The target is an HPr family phosphocarrier protein from a Lachnospiraceae bacterium.

Target sequence: MVQKKVTIKNPTGMNLRPAENLCKVALRYQAHSNFEFNGGTFNLKSILSVLGSSARCGDEITVTCSGPEEQEALDAIIKAIEAGLGE

Starting minibinder sequence: DEEDLLKIFKSKAEEFEEAMDELDDGNPDALDKLAKLAEALEKLADAIEDSGDDDDDDDEERAELVELADSLYDFAMDVIEMYKKKR

Modelled complex:
């Protein structure tokens, strides 16, 4: 299990398009990937879970990845968030 | 009825998430399920648009459901393409 805190950078936060981009990154890896925000835990491989988080630009989340590719998944997810999720 | 369409939409969204979990587990049938669910969601969005009154108080909620269904359709098509390239 690996985890890292990251701040959402894109202006619309976890809106439809950014959430899709994030889920696509997580789906590439053999790891259980989620993030924690505002007391909840959200599955990064579930577009509806990510949308339901309502995380916004400037919110800090904690990404946790566990599995055979846990470090690769974490690195890619953090990189995608820091790049702004296609915004 | 709009309430009935919303219940159908929620049921299809749950099936969509189940298909995504199957895909993550490597089930080869999940791609076909996603394609069928994406088509169903697109047709459901059309039905929701057609069911609304011109001056309905629900216009904002209806528009959000249509946007979500269209986005899930696009997302499903991208995911299907991504997994076909892995094979």

All structures and binding effects here are computed and would need experiments to confirm them.

Problem. The starting design is the current lead. What does L72R, in the binder's third helix, do?

Solution. The variant is a far poorer predicted binder and is dropped. Leu72 rests against target Ile47, whereas with arginine the model finds no reliable placement for the binder. A long, positively charged side chain probably suits this spot badly.

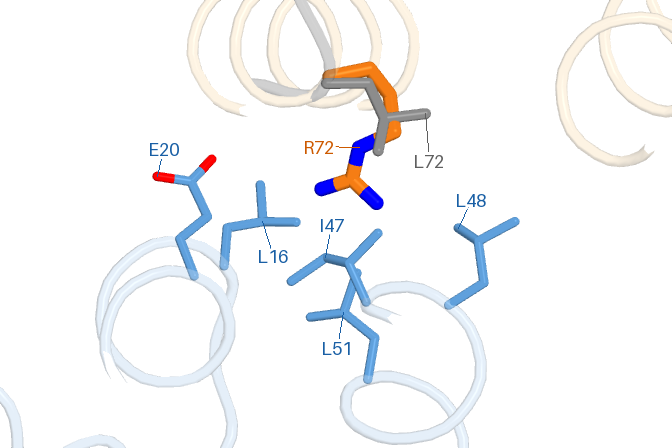
L72R on the earlier design's pose near target Leu16, Glu20, Ile47, Leu48 and Leu51, with the old side chain gray, the new one orange and target residues blue. Dashes in these pictures mark polar contacts in a single prediction; the text follows the consensus of the predictions, so the two can differ.

Problem. How does S71A, also in helix 3, compare?

Solution. It comes out about level in the prediction, so the current lead stays. Ser71 touches target Leu16 and hydrogen-bonds to target Glu20. Alanine keeps the first contact but has no hydroxyl for the second, which seems to matter little in this pose.

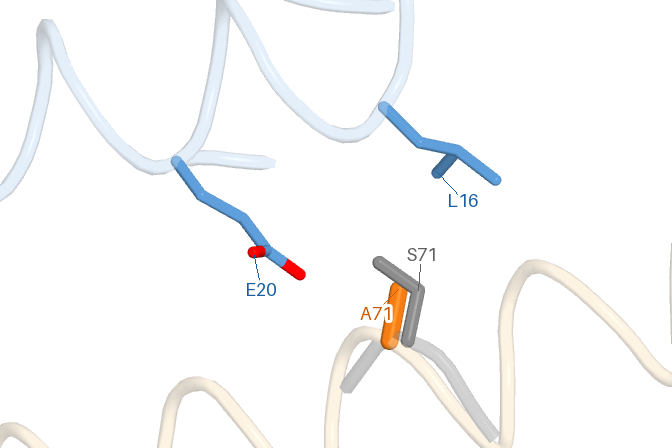
S71A with target Leu16 and Glu20.

Problem. What follows from E17A+F75I, in helices 1 and 3?

Solution. Predicted binding is essentially unchanged, and neither edit is kept. Glu17 hydrogen-bonds to target Ser46 and touches Leu48, while alanine only touches Ser46. The Phe75 ring spans target Glu20, Cys23, Lys24 and Ile47, while the smaller isoleucine meets Lys24 and Leu27.

The binder shifts, bringing its Ala13, Met20 and Asp21 against target Leu48, Lys45 and His32, respectively, as its Ser71 leaves Leu16 and its Met82 leaves Leu27. Gains and losses may roughly cancel.

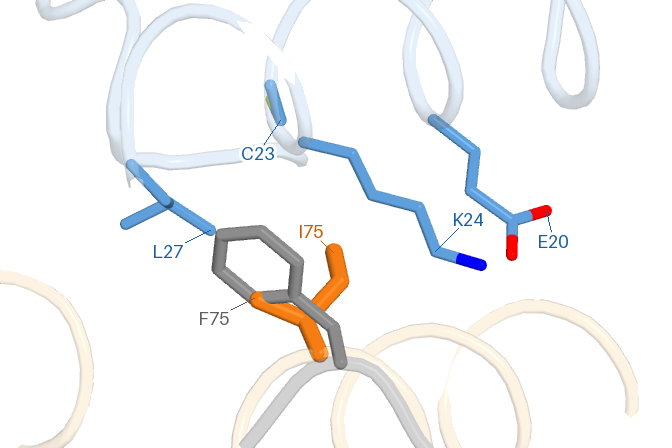
F75I with target Glu20, Cys23, Lys24 and Leu27, the old binder overlaid on the new pose.

Problem. How does D46K+Y83F, in helices 2 and 3, fare?

Solution. The pair comes out ahead in the prediction and joins the current lead. Binder position 46 switches from negative to positive but makes no lasting target contact either way. Position 83 loses a hydroxyl and still only grazes target Leu27. The contacts do not explain the gain, and neither edit can be credited alone.

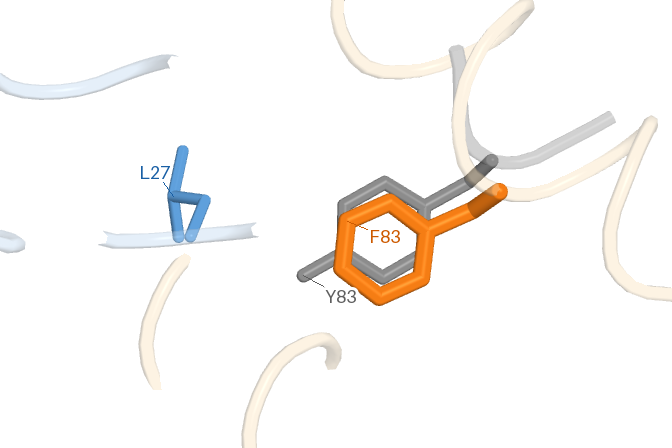
Y83F with target Leu27.

Problem. What does M82I, late in helix 3, do to this design?

Solution. The variant is less likely to bind, by the model, and is set aside. In the current lead, Met82 lies against target Lys24 and Arg28. The shorter, branched isoleucine reaches only Arg28. Binder Phe83 settles onto target Leu27, but that apparently does not make up for losing Lys24.

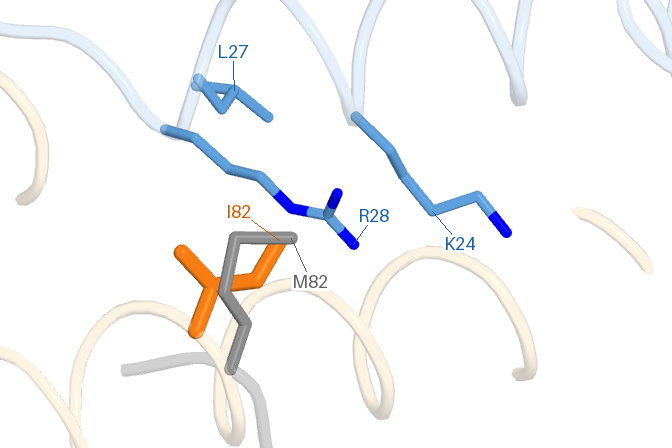
M82I with target Lys24, Leu27 and Arg28.

Problem. What happens with L72E in helix 3?

Solution. This is a far better predicted binder and becomes the current lead. Glutamate touches target Ile47, as leucine does, but the pose moves. In helix 1, binder Phe9 and Ala13 now meet target Leu48, and Phe16 meets Leu27. Binder Glu17, Ser71 and Asp78 give up their packing against target Leu48, Leu16 and Lys24, respectively.

The new hydrophobic contacts plausibly supply the gain. Since arginine here has the opposite effect, charge may help decide how the binder sits, although Glu72 shows no salt bridge.

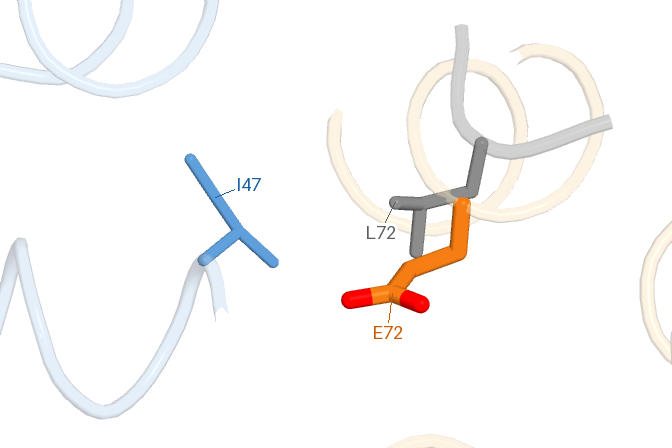
L72E with target Ile47, the old binder overlaid on the new pose.

Problem. How does D24Y+E67H, in helices 1 and 3, compare?

Solution. It is far inferior by the score and is discarded. Binder Asp24 nestles among target Ala31, His32 and Lys45, forming a salt bridge with the lysine. Binder Glu67 touches target Leu16 and sits near the like-charged Glu20.

Histidine could ease that repulsion, but bulky, neutral tyrosine cannot keep the salt bridge, and the variant has no dependable pose. The lost bridge is a plausible cause, though this round cannot separate the edits.

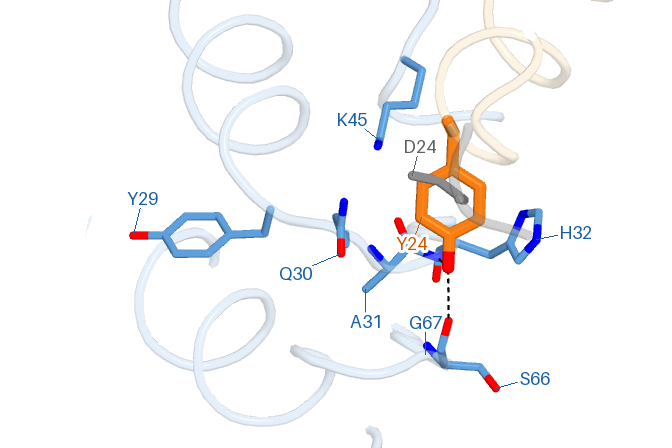
D24Y with target residues including Gln30, Ala31, His32 and Lys45.

Problem. What does M82I do now that the binder carries Glu72?

Solution. The variant is superior by the score, and the edit enters the current lead. Met82 now touches only target Arg28, a contact isoleucine preserves, so there is no Lys24 contact to lose. Binder Phe83 gains target Arg28 and Tyr29, and binder Asp24 gains a hydrogen bond to the backbone of target Ala31. The compact side chain may let its neighbours settle closer, which would explain why the same edit fares differently in a different pose.

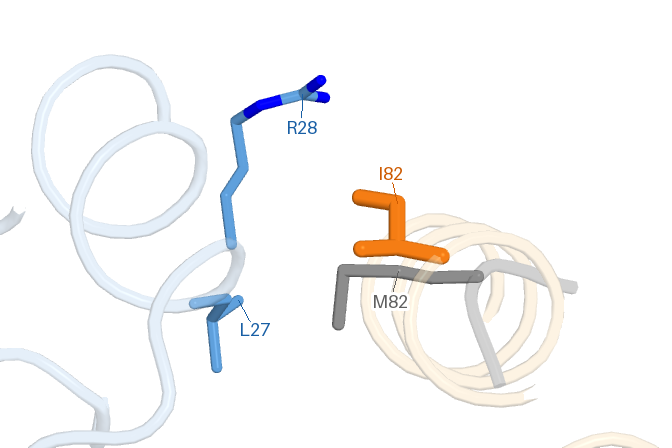
M82I with target Leu27 and Arg28.

Problem. What is the effect of E17K in helix 1?

Solution. The variant falls far behind in the prediction and is not kept. Glu17 lies against target Ser46 and hydrogen-bonds to it, and with lysine no convincing complex emerges. Lysine cannot accept a hydrogen bond, and it brings positive charge near target Lys45. Alanine is tolerated here in an earlier pose, alongside F75I, so the charge reversal may matter more than the bond alone.

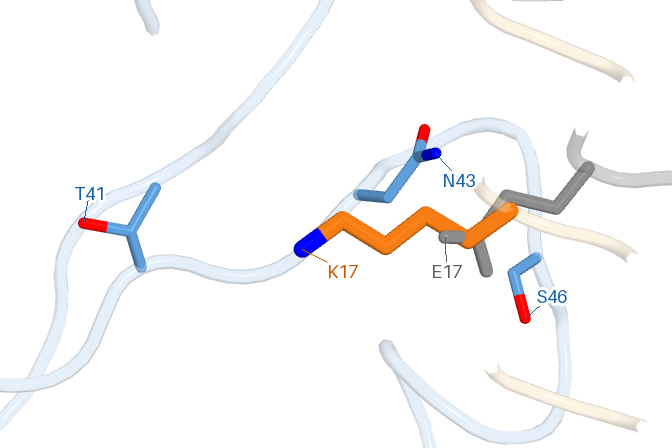
E17K with target Thr41, Asn43 and Ser46.

Problem. How does D24E, in helix 1, fare?

Solution. By the model, it is much less likely to bind, so Asp24 stays. Aspartate combines the bond to target Ala31's backbone, the Lys45 salt bridge and packing against His32. Glutamate has the same charge and one more methylene group, yet leaves the binder without a clear pose. The site appears to demand the shorter reach as well as an acid.

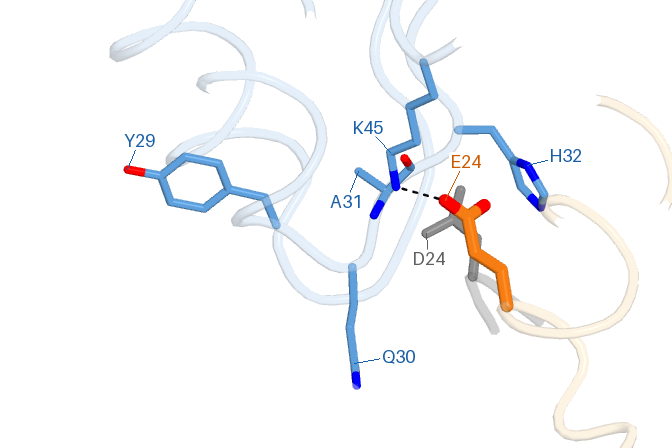
D24E with target Tyr29, Gln30, Ala31, His32 and Lys45.

Problem. What comes of E42H+K86Q, in helices 2 and 3?

Solution. The result is a much poorer predicted binder, and both edits are dropped. Binder Glu42 has no regular partner on the target. Binder Lys86 hydrogen-bonds to the backbone of target Arg28 and forms a salt bridge with Glu69, which neutral glutamine cannot do. The variant's placement is uncertain. K86Q is the likelier cause, but an indirect effect of E42H remains possible.

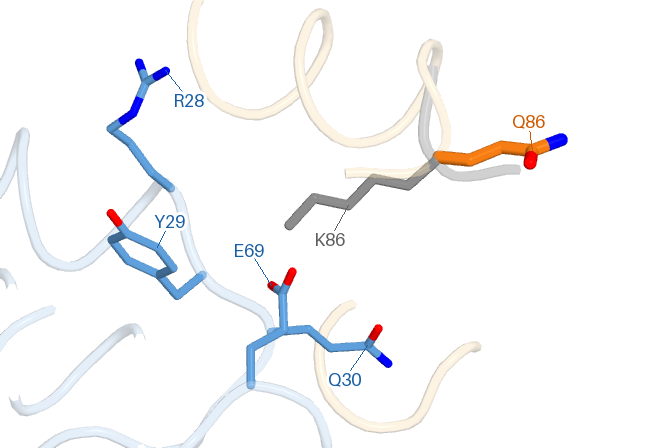
K86Q on the earlier design's pose, with target Arg28, Tyr29, Gln30 and Glu69.

Problem. What does S71A do in the current lead?

Solution. It comes out far behind in the prediction, and serine is retained. Ser71 now both packs against target Glu20 and hydrogen-bonds to it, while alanine merely brushes Leu16, Glu20 and Ile47.

Binder Phe16 and Met20 lose target Leu27, and binder Asp74 comes close to the like-charged Glu20. A backbone hydrogen bond to target Gln30 passes from binder Leu23 to Asp24, and binder Phe75 gains target Lys45. The hydroxyl, dispensable in the starting pose, seems to hold this one in register.

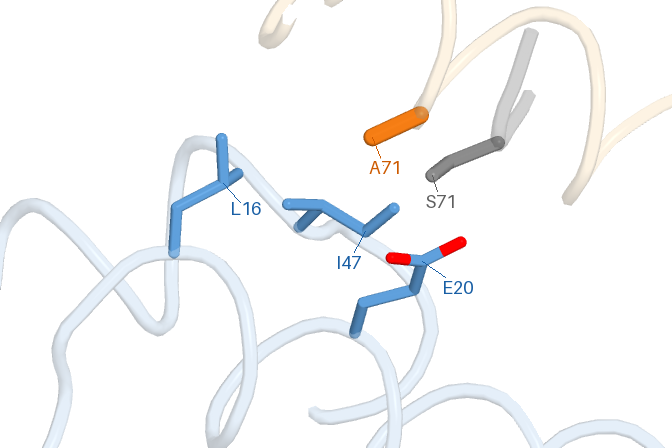
S71A with target Leu16, Glu20 and Ile47.

Problem. How does E61I+K86Q, both in helix 3, compare?

Solution. The pair is far inferior by the score and is discarded. Binder Glu61 makes no lasting target contact, while replacing Lys86 again removes the charge that pairs with target Glu69. No reliable pose results. Seeing this with a different partner edit strengthens the suspicion of K86Q without isolating it.

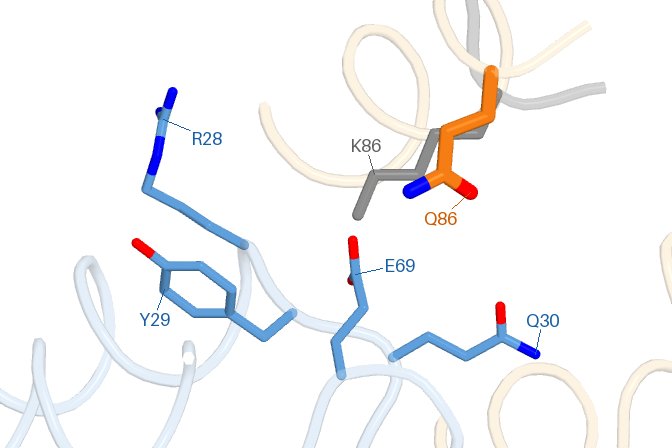
K86Q overlaid on the earlier design's pose beside target Arg28, Tyr29, Gln30 and Glu69.

Problem. What happens with E17D+K86Q, in helices 1 and 3?

Solution. The variant is far less likely to bind, by the model, and the current lead stands. Aspartate keeps the charge at binder position 17 but may fall short of target Ser46, and glutamine forfeits the Glu69 salt bridge. The model cannot place this binder with assurance. Because every variant carrying K86Q fares this way, the round says little about E17D itself.

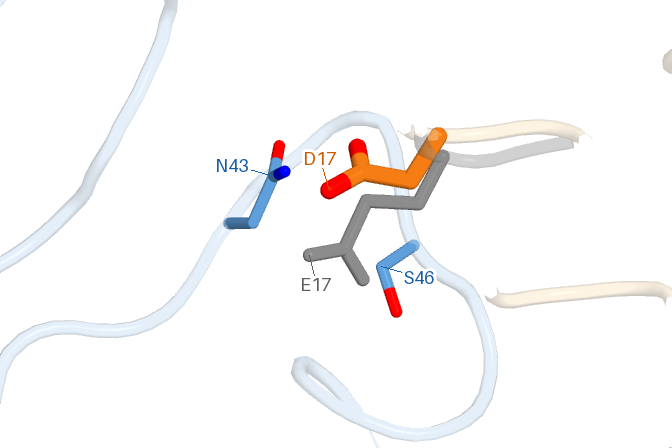
E17D on the earlier design's pose, with target Asn43 and Ser46.

Problem. What does V79I, in helix 3, do?

Solution. It yields a far poorer predicted binder, so valine remains. Both side chains touch target Leu27. With isoleucine, however, binder Phe83 loses target Arg28 and Tyr29, and binder Asp24 loses its bond to the Ala31 backbone. These are the contacts gained with M82I, suggesting that one extra carbon props the surfaces apart.

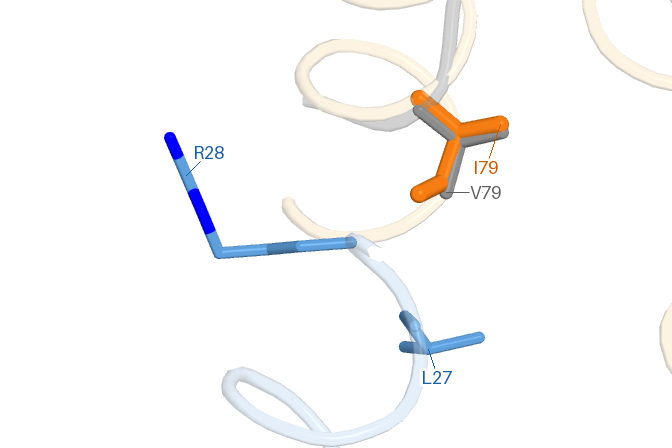
V79I with target Leu27 and Arg28.

Problem. What is the effect of L68Q in helix 3?

Solution. The variant lands far behind in the prediction and is set aside. Binder Leu68 sits against target Leu16 and Ile47, and with glutamine no well-defined complex appears. A polar amide is probably costly to bury against these hydrophobic side chains.

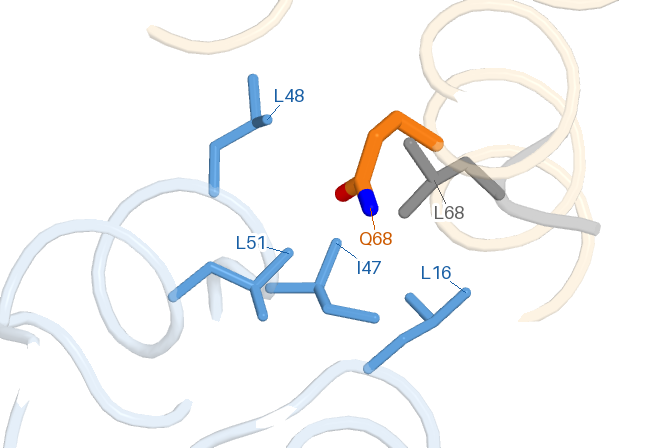
L68Q with target Leu16, Ile47, Leu48 and Leu51.

Problem. How does D25E, in helix 1, fare?

Solution. By the score it is far inferior, and Asp25 is kept. Aspartate hydrogen-bonds to target His32, whereas the glutamate variant has no trustworthy pose. As at position 24, the longer side chain may put the carboxylate in the wrong place.

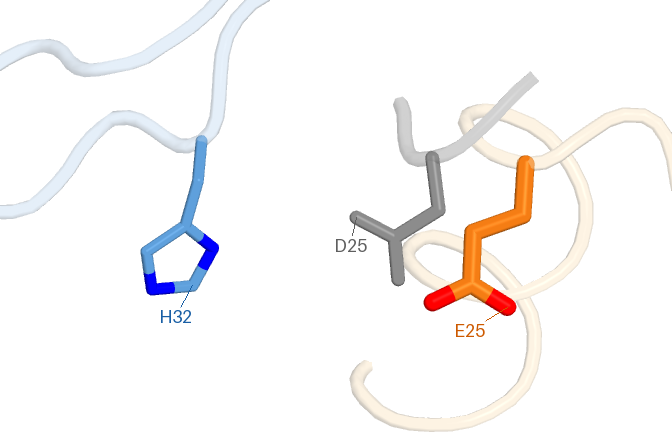
D25E with target His32.

The best design overall carries D46K+L72E+M82I+Y83F. It is a far better predicted binder than the starting design, and its interface is modelled with confidence.

Final sequence: DEEDLLKIFKSKAEEFEEAMDELDDGNPDALDKLAKLAEALEKLAKAIEDSGDDDDDDDEERAELVELADSEYDFAMDVIEIFKKKR

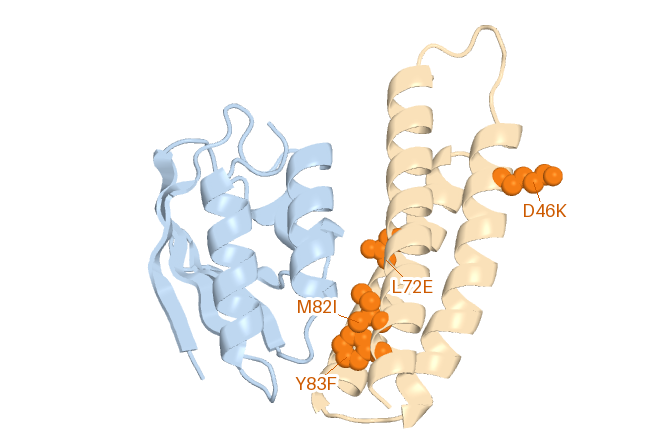
The final complex, with the target pale blue, the binder pale orange and side chains that differ from the start as orange spheres.

The predictions favor a binder whose first and third helices cover the target's hydrophobic residues. Binder Phe9 and Ala13 meet Leu48, Leu68 meets Leu16 and Ile47, and Phe16, Met20, Phe75 and Val79 gather around Leu27. Ile82 and Phe83 lie against target Arg28. In this pose, position 68 favors a hydrophobic side chain, 79 the small valine, and 82 isoleucine over methionine.

The favored polar residues are short aspartates at binder positions 24 and 25, facing target Ala31, His32 and Lys45, along with Glu17 at target Ser46, Ser71 at target Glu20 and Glu72 beside target Ile47. Lys86, paired with target Glu69, is probably worth keeping too.

The predictions disfavor positive charge at binder positions 17 and 72, longer side chains at 24, 25 and 79, a polar amide at 68 and loss of the hydroxyl at 71. These preferences can depend on the pose, so an edit is worth testing again whenever the binder shifts.